Redesigning a nanobody against a LysM peptidoglycan-binding domain

The target is a LysM peptidoglycan-binding domain-containing protein from Saprospiraceae; the sequence shown may be one domain of it.

Target sequence: MTHTPNREVTVTIADGNPTSKNSNAFQYHQIEKGDTLYNLSKKYNTSVDSIKTINNLGDEGIKIGQTIRIQ

Starting nanobody, numbered like the target sequentially along the chain shown: DVQLVESGGGLVHPGGSLRLSCAASGRTSSIYAMGWFRQAPGKDREFVAAIEWRDGITYYADSVQGRFTISRDNDKNSVYLQMNSLKPEDTAVYYCAADTPQDYSLEDSDYEYWGRGTQVTVSS

Folding the sequences together gives this model.
């Protein structure tokens, strides 16, 4: 009956973004000029292919200022 | 050493289209990304678009998304910028740039090789 707090943990800040260990929360990153999927994959310990799949990235490319989901 | 040569600039009416080309030559095996920057008179050079060489991922400035398309020709070490729905605000010298570091970025300070530029003018 009593359960963990019903609180959604959302991380939306690109720079200075604290790492979350909550596996139920999605992690997001706002694309800036210094970002590529390659360097983001290294920063978040994932892969370019994973990021492409999660975000359903197709032919449109990535816009600077776009928020993408990392996990 | 890498040399970049732009072509395809010109004068076009608002709403028109142009296709820019950039041919890379020399030691091109070290290229990880190629892109386009532009500089209008009295303004700072700004990022337009880039394409990763390994994965083909493309990146666009907010101001050109949906109107410009960057593509590449794997056989000729060339990139292209298809520019549609051109506006007077797109008037600038367009520079091709190439990046050699593995962890390249979209910042102009991180691109190692630059072309001489090609003029694009959008005017009535």

Every structure and every binding outcome described here is a computer prediction; none has been measured in a laboratory.

One variant combines E52D in CDR2 of the nanobody with Y104K and L106Q in CDR3. It ranks worse than the parent sequence, here the starting nanobody, which stays in place. Neither sequence gives a dependable modelled pose, so no contact can be read before or after the change. The substitutions shorten an acidic side chain, replace an aromatic ring with a positive charge and replace a greasy side chain with a polar one, but the structures do not say which matters.

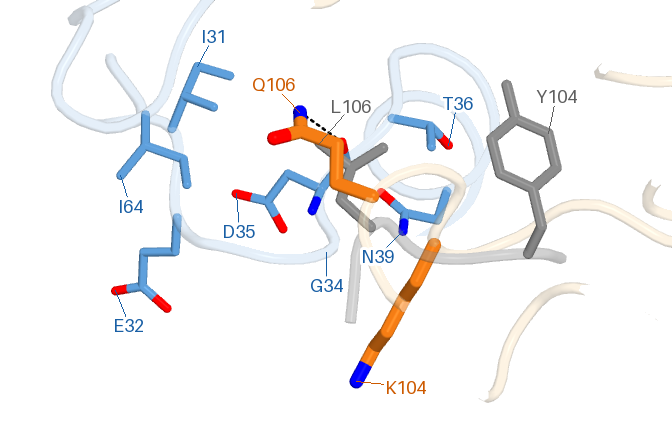
Nanobody substitutions Y104K and L106Q near target residues G34, D35, T36 and I64, with the old side chains in gray, the new ones in orange and the target's residues in blue. Dashes in these pictures mark polar contacts in a single prediction; only those that persist from model to model count as bonds in the text.

The next variant carries Y59A in CDR2 with D103L and Y104L in CDR3. It is a poorer predicted binder than the starting nanobody, which remains the parent sequence. Two aromatic rings and one negative charge disappear together. Again neither pose is dependable, so the contacts offer no explanation for the result.

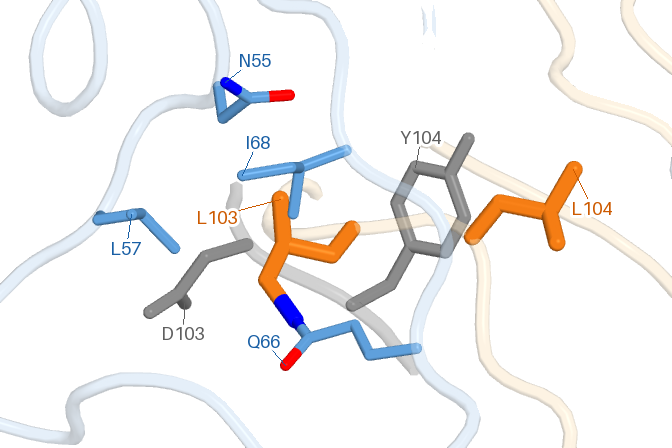
Nanobody substitutions D103L and Y104L near target residues N55, L57, Q66 and I68, with the old binder laid onto the new pose.

Another variant pairs T58R in CDR2 with S105T in CDR3. Predicted affinity increases, and both substitutions are carried forward into a new parent sequence. A dependable pose now appears. In it, R58 forms a salt bridge with target D59, and its backbone hydrogen-bonds with that of target I62, while T105 rests against target G34. A positive side chain facing an acidic residue is a likely source of the gain, though the two substitutions are not separated.

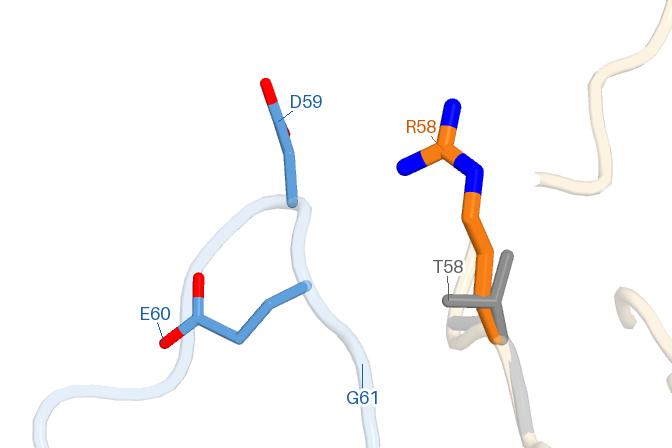
Nanobody substitution T58R near target residues D59, E60 and G61.

Y59F in CDR2 and Y104R in CDR3 come next, and this variant falls far behind the parent sequence in the prediction, so neither is kept. In the parent, Y59 lies against target T36 and I62 and its side chain hydrogen-bonds to the backbone of L37, while Y104 sits against T36. The variant has no dependable pose. Phenylalanine keeps the ring but lacks the hydroxyl, so loss of that hydrogen bond may contribute; the share due to Y104R is unknown.

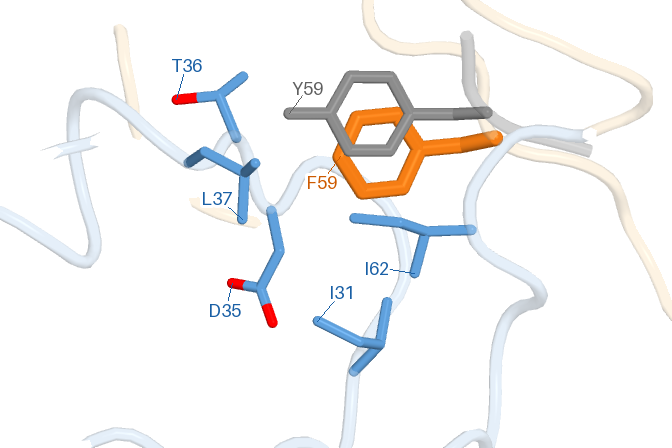
Nanobody substitution Y59F near target residues T36, L37 and I62.

A variant with R54N and Y59H in CDR2 and T105V in CDR3 ranks far worse, and the parent sequence is unchanged. Before the change, R54 touches target Y38, Y59 makes the contacts already described with T36, L37 and I62, and T105 rests against G34. None of these can be placed reliably afterward. Histidine is smaller than tyrosine and may fill the space near T36 and I62 less well, but three simultaneous changes leave the cause open.

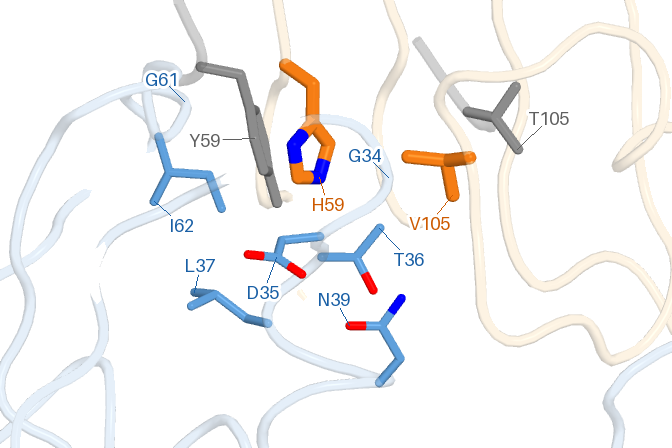
Nanobody substitutions Y59H and T105V near target residues G34, T36, L37 and I62.

With I57Y in CDR2 and E107D in CDR3, predicted affinity decreases by a large margin, and the parent sequence holds its place. I57 is in contact with target L37, V48, K52 and I62, and E107 lies along K33; the variant's pose is too uncertain to show what replaces these contacts. Tyrosine is bulkier and more polar than isoleucine, which may not suit this mostly greasy patch. Aspartate keeps the negative charge of glutamate on a shorter side chain, and its own effect is not isolated.

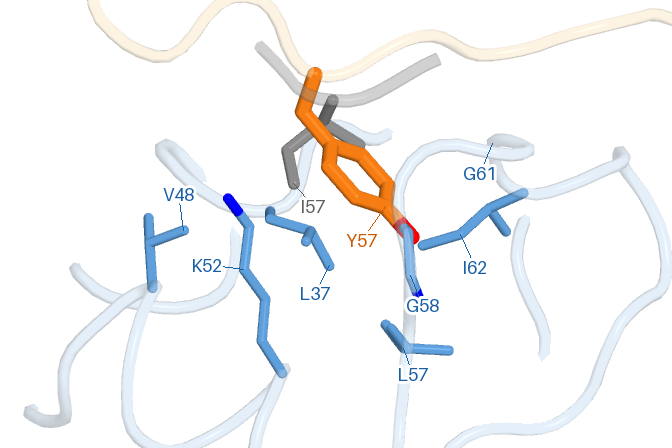
Nanobody substitution I57Y near target residues L37, V48, K52 and I62.

I57Y also appears with Y59R, both in CDR2. This variant is a far poorer predicted binder than the parent sequence, which is retained. The parent's contacts from I57 to L37, V48, K52 and I62, and from Y59 to T36, I62 and the backbone of L37, are no longer reliably modelled. Arginine brings a positive charge in place of an aromatic ring, plausibly a poor exchange beside I62, but the pair cannot be divided into separate effects.

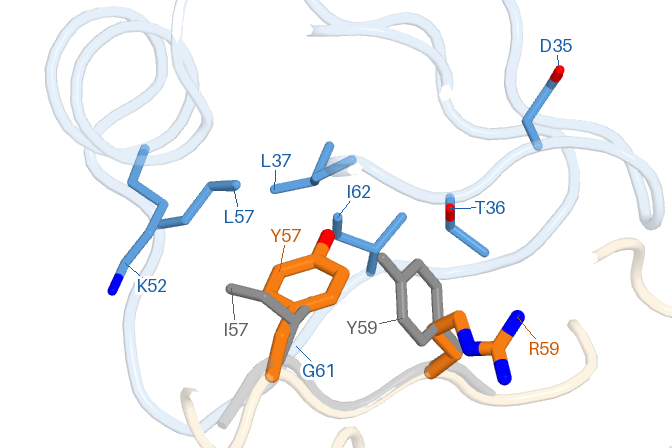
Nanobody substitutions I57Y and Y59R near target residues T36, L37, K52 and I62, with the variant laid onto the earlier design's pose.

D99V is a single substitution in CDR3. The variant ranks far better than the parent sequence and replaces it. Position 99 has no steady contact with the target either before or after. Elsewhere, Q102 and D103 of the nanobody now touch target Y38, while R54 loses its contact with Y38 and D55 moves away from V48 and from the like charge of D49. The benefit belongs to D99V, but no direct contact explains it; an indirect effect on the loops is only a possibility.

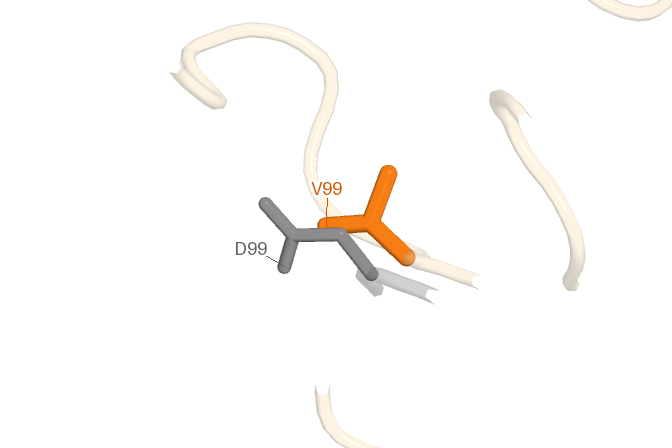
Nanobody substitution D99V, with no target residue close enough to be drawn.

D103L and Y104Q, neighbors in CDR3, make up the next variant. It comes out far behind in the prediction, so the parent sequence keeps D103 and Y104. There, D103 touches target Y38 and Y104 lies against T36, whereas the variant's pose is not dependable. Glutamine is polar but has no aromatic ring, which may weaken the contact with T36. Leucine also removes the charge at 103, and the two effects remain entangled.

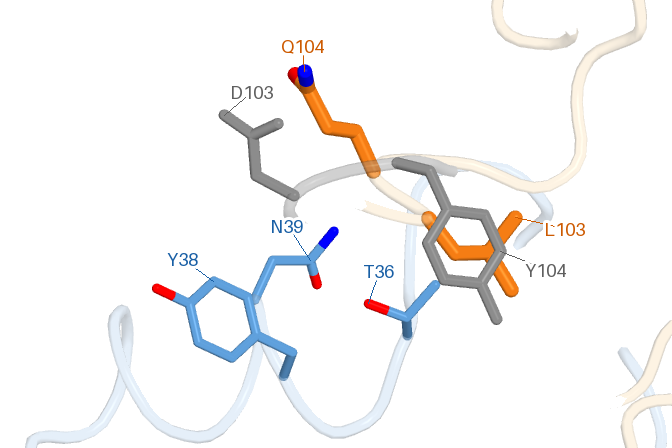
Nanobody substitutions D103L and Y104Q near target residues T36, Y38 and N39, with the variant laid onto the earlier design's pose.

Y59F in CDR2 returns, this time with L106K in CDR3. The variant ranks far worse, and neither substitution is adopted. The parent's Y59 contacts T36 and I62 and hydrogen-bonds to the backbone of L37; L106 sits against K33 and I64 and shares a backbone hydrogen bond with K33. The variant shows no dependable version of these. Lysine at 106 would put a positive charge near the positive K33, a plausible penalty alongside the missing hydroxyl at 59.

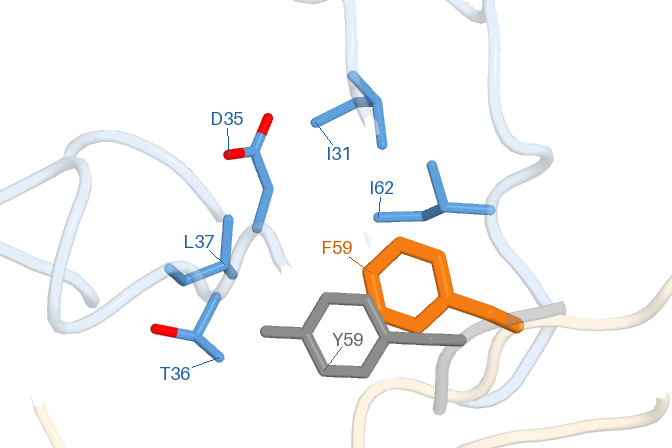
Nanobody substitution Y59F near target residues T36, L37 and I62, in the variant that also carries L106K.

Y104N and E107Q, both in CDR3, give a variant with much lower predicted affinity than the parent sequence, which stays. Here the new contacts can be read. N104 makes a backbone hydrogen bond to T36 and touches Y38, but no longer lies against T36. Q107 moves from K33 to G34, Q102 and D103 leave Y38, and L106 shifts its backbone hydrogen bond from K33 to G34. Glutamine has no charge, so the salt bridge between E107 and K33 is lost, a probable part of the decline.

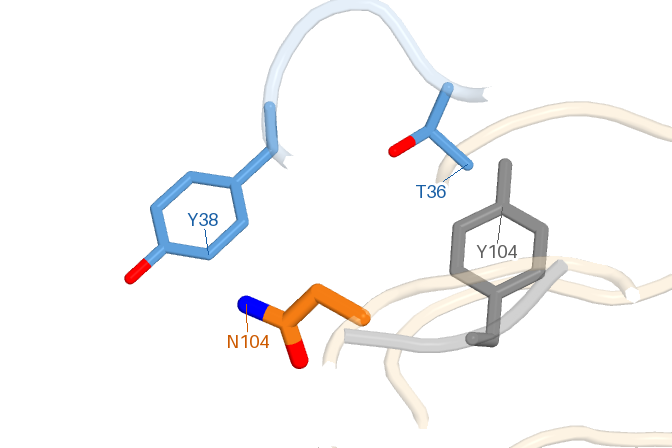
Nanobody substitution Y104N near target residues T36 and Y38.

T105D in CDR3 is tried alone. It is a far poorer predicted binder, and T105 remains in the parent sequence. The threonine rests against target G34; with aspartate, no dependable pose is found. Because nothing else changes, the loss can be assigned to this substitution. A likely reason is that a charged side chain tolerates close packing less well than a small neutral one.

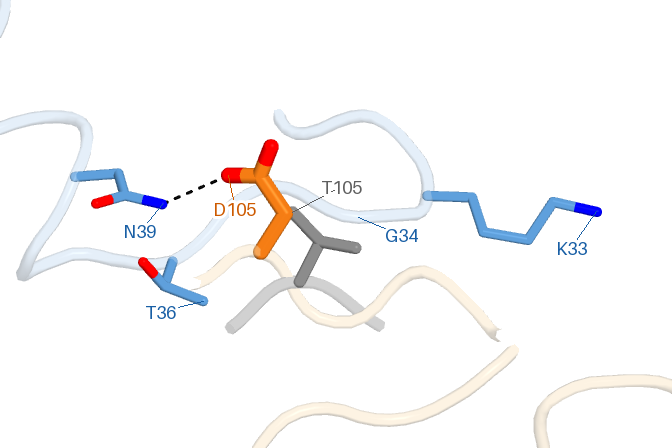
Nanobody substitution T105D near target residues K33, G34, T36 and N39.

I57L and R58K, adjacent in CDR2, form another variant. It ranks better than the parent sequence, and both are carried forward. L57 keeps the contact with L37 and adds one with K52. K58 keeps its side-chain hydrogen bond to the backbone of D59 and the backbone pairing with I62, though the salt bridge with D59 is not seen in this model. Nearby, D55 gains a salt bridge with K52. That new pairing of opposite charges may help, but the contribution of each substitution is unresolved.

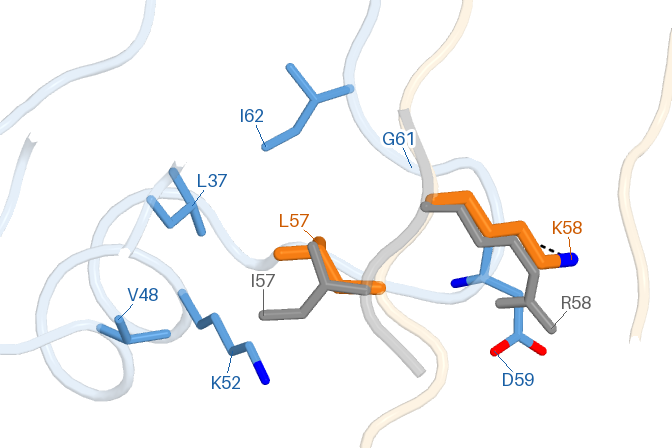
Nanobody substitutions I57L and R58K near target residues L37, K52, D59 and I62.

D103E, Y104T and E107Q together alter three CDR3 positions. The variant falls far behind in the prediction, leaving the parent sequence as it was. In that parent, D103 touches Y38, Y104 lies against T36 and makes a backbone hydrogen bond to it, and E107 pairs with K33. The variant has no dependable pose. Threonine lacks tyrosine's ring and much of its size, so contact with T36 may suffer, but the three changes cannot be ranked against one another.

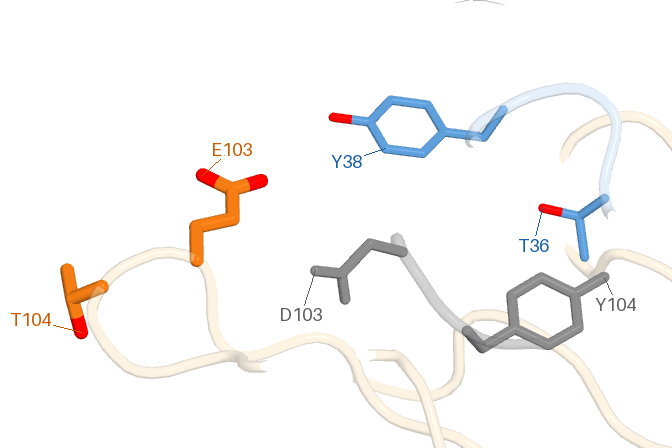
Nanobody substitutions D103E and Y104T near target residues T36 and Y38, with the variant laid onto the earlier design's pose.

Q102P, L106F and E107R also fall in CDR3. Predicted affinity drops sharply, and none of the three is kept. The parent has Q102 against Y38, L106 against K33 and I64 with a backbone hydrogen bond to K33, and E107 in a salt bridge with K33. These contacts cannot be traced reliably in the variant. Arginine at 107 would set like charges near each other where opposite charges had met, which probably hurts; the parts played by proline and phenylalanine are unknown.

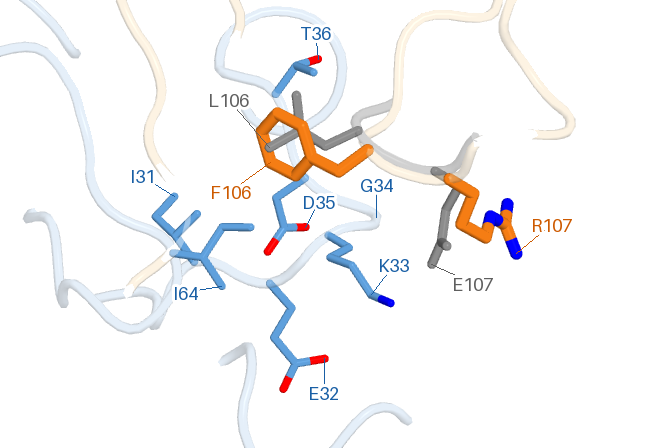
Nanobody substitutions L106F and E107R near target residues K33, G34, T36 and I64, with the variant laid onto the earlier design's pose.

W53L and R54S in CDR2 are combined with P101S in CDR3. This variant is a better predicted binder than the parent sequence, and all three substitutions are adopted. None of these positions has a steady contact with the target before or after, so the contacts do not explain the gain, and it cannot be assigned to any one change.

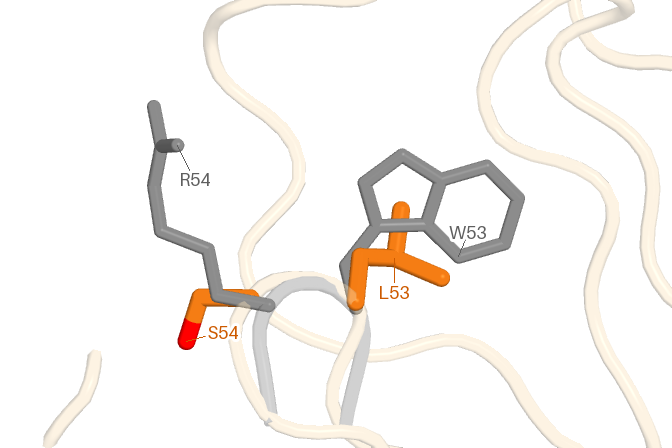
Nanobody substitutions W53L and R54S, with no target residue close enough to be drawn.

This is the overall best design, ranked far better than the starting nanobody in the prediction. Relative to that start it carries W53L, R54S, I57L, T58K, D99V, P101S and S105T.

Final nanobody: DVQLVESGGGLVHPGGSLRLSCAASGRTSSIYAMGWFRQAPGKDREFVAAIELSDGLKYYADSVQGRFTISRDNDKNSVYLQMNSLKPEDTAVYYCAAVTSQDYTLEDSDYEYWGRGTQVTVSS

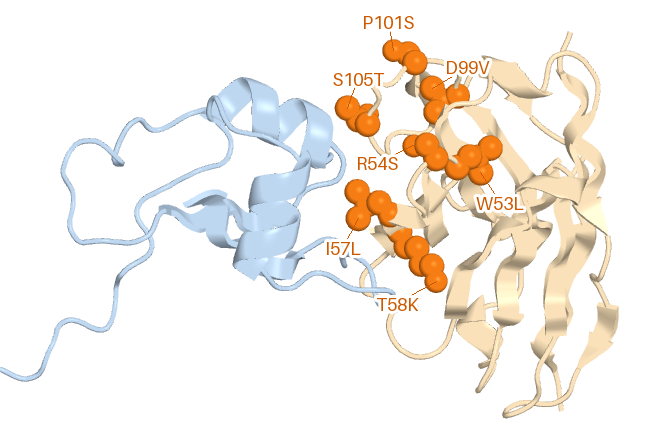
The whole final complex, with the target in pale blue, the nanobody in pale orange and the side chains that differ from the start as orange spheres.

The predictions favor a binder that meets this target with both CDR2 and CDR3. In CDR2, position 57 favors a medium-sized greasy side chain against L37 and K52: leucine appears in a better-ranked variant, while tyrosine appears only in far worse ones, always in company. Position 58 favors a positive side chain facing D59, and the final model shows K58 in a salt bridge with it. D55 supplies the opposite charge for K52. Tyrosine is favored at 59, where it offers both a ring for T36 and I62 and a hydrogen bond to the backbone of L37; alanine, phenylalanine, histidine and arginine all occur in losing variants, though never alone.

In CDR3, Y104 beside T36 is the safest choice, since every replacement tried there accompanies a loss. D103 and Q102 are best kept next to Y38, and L106 next to K33 and I64, with the same caution about combined changes. Position 105 wants a small, neutral side chain by G34, and aspartate there is clearly disfavored. An acidic residue at 107 suits K33, with glutamate the best supported; neutral or positive replacements appear only in losing variants. Framework residues help too: D62 pairs with K63, Q65 also touches K63, F47 meets I64, and the backbone of Y60 bonds with I62 and I64.

What to avoid, then, is a charge at 105, a positive charge facing K33, and loss of the tyrosines at 59 and 104. Positions away from the target still deserve attention: D99V brings a large predicted gain without touching it, for reasons the contacts leave open.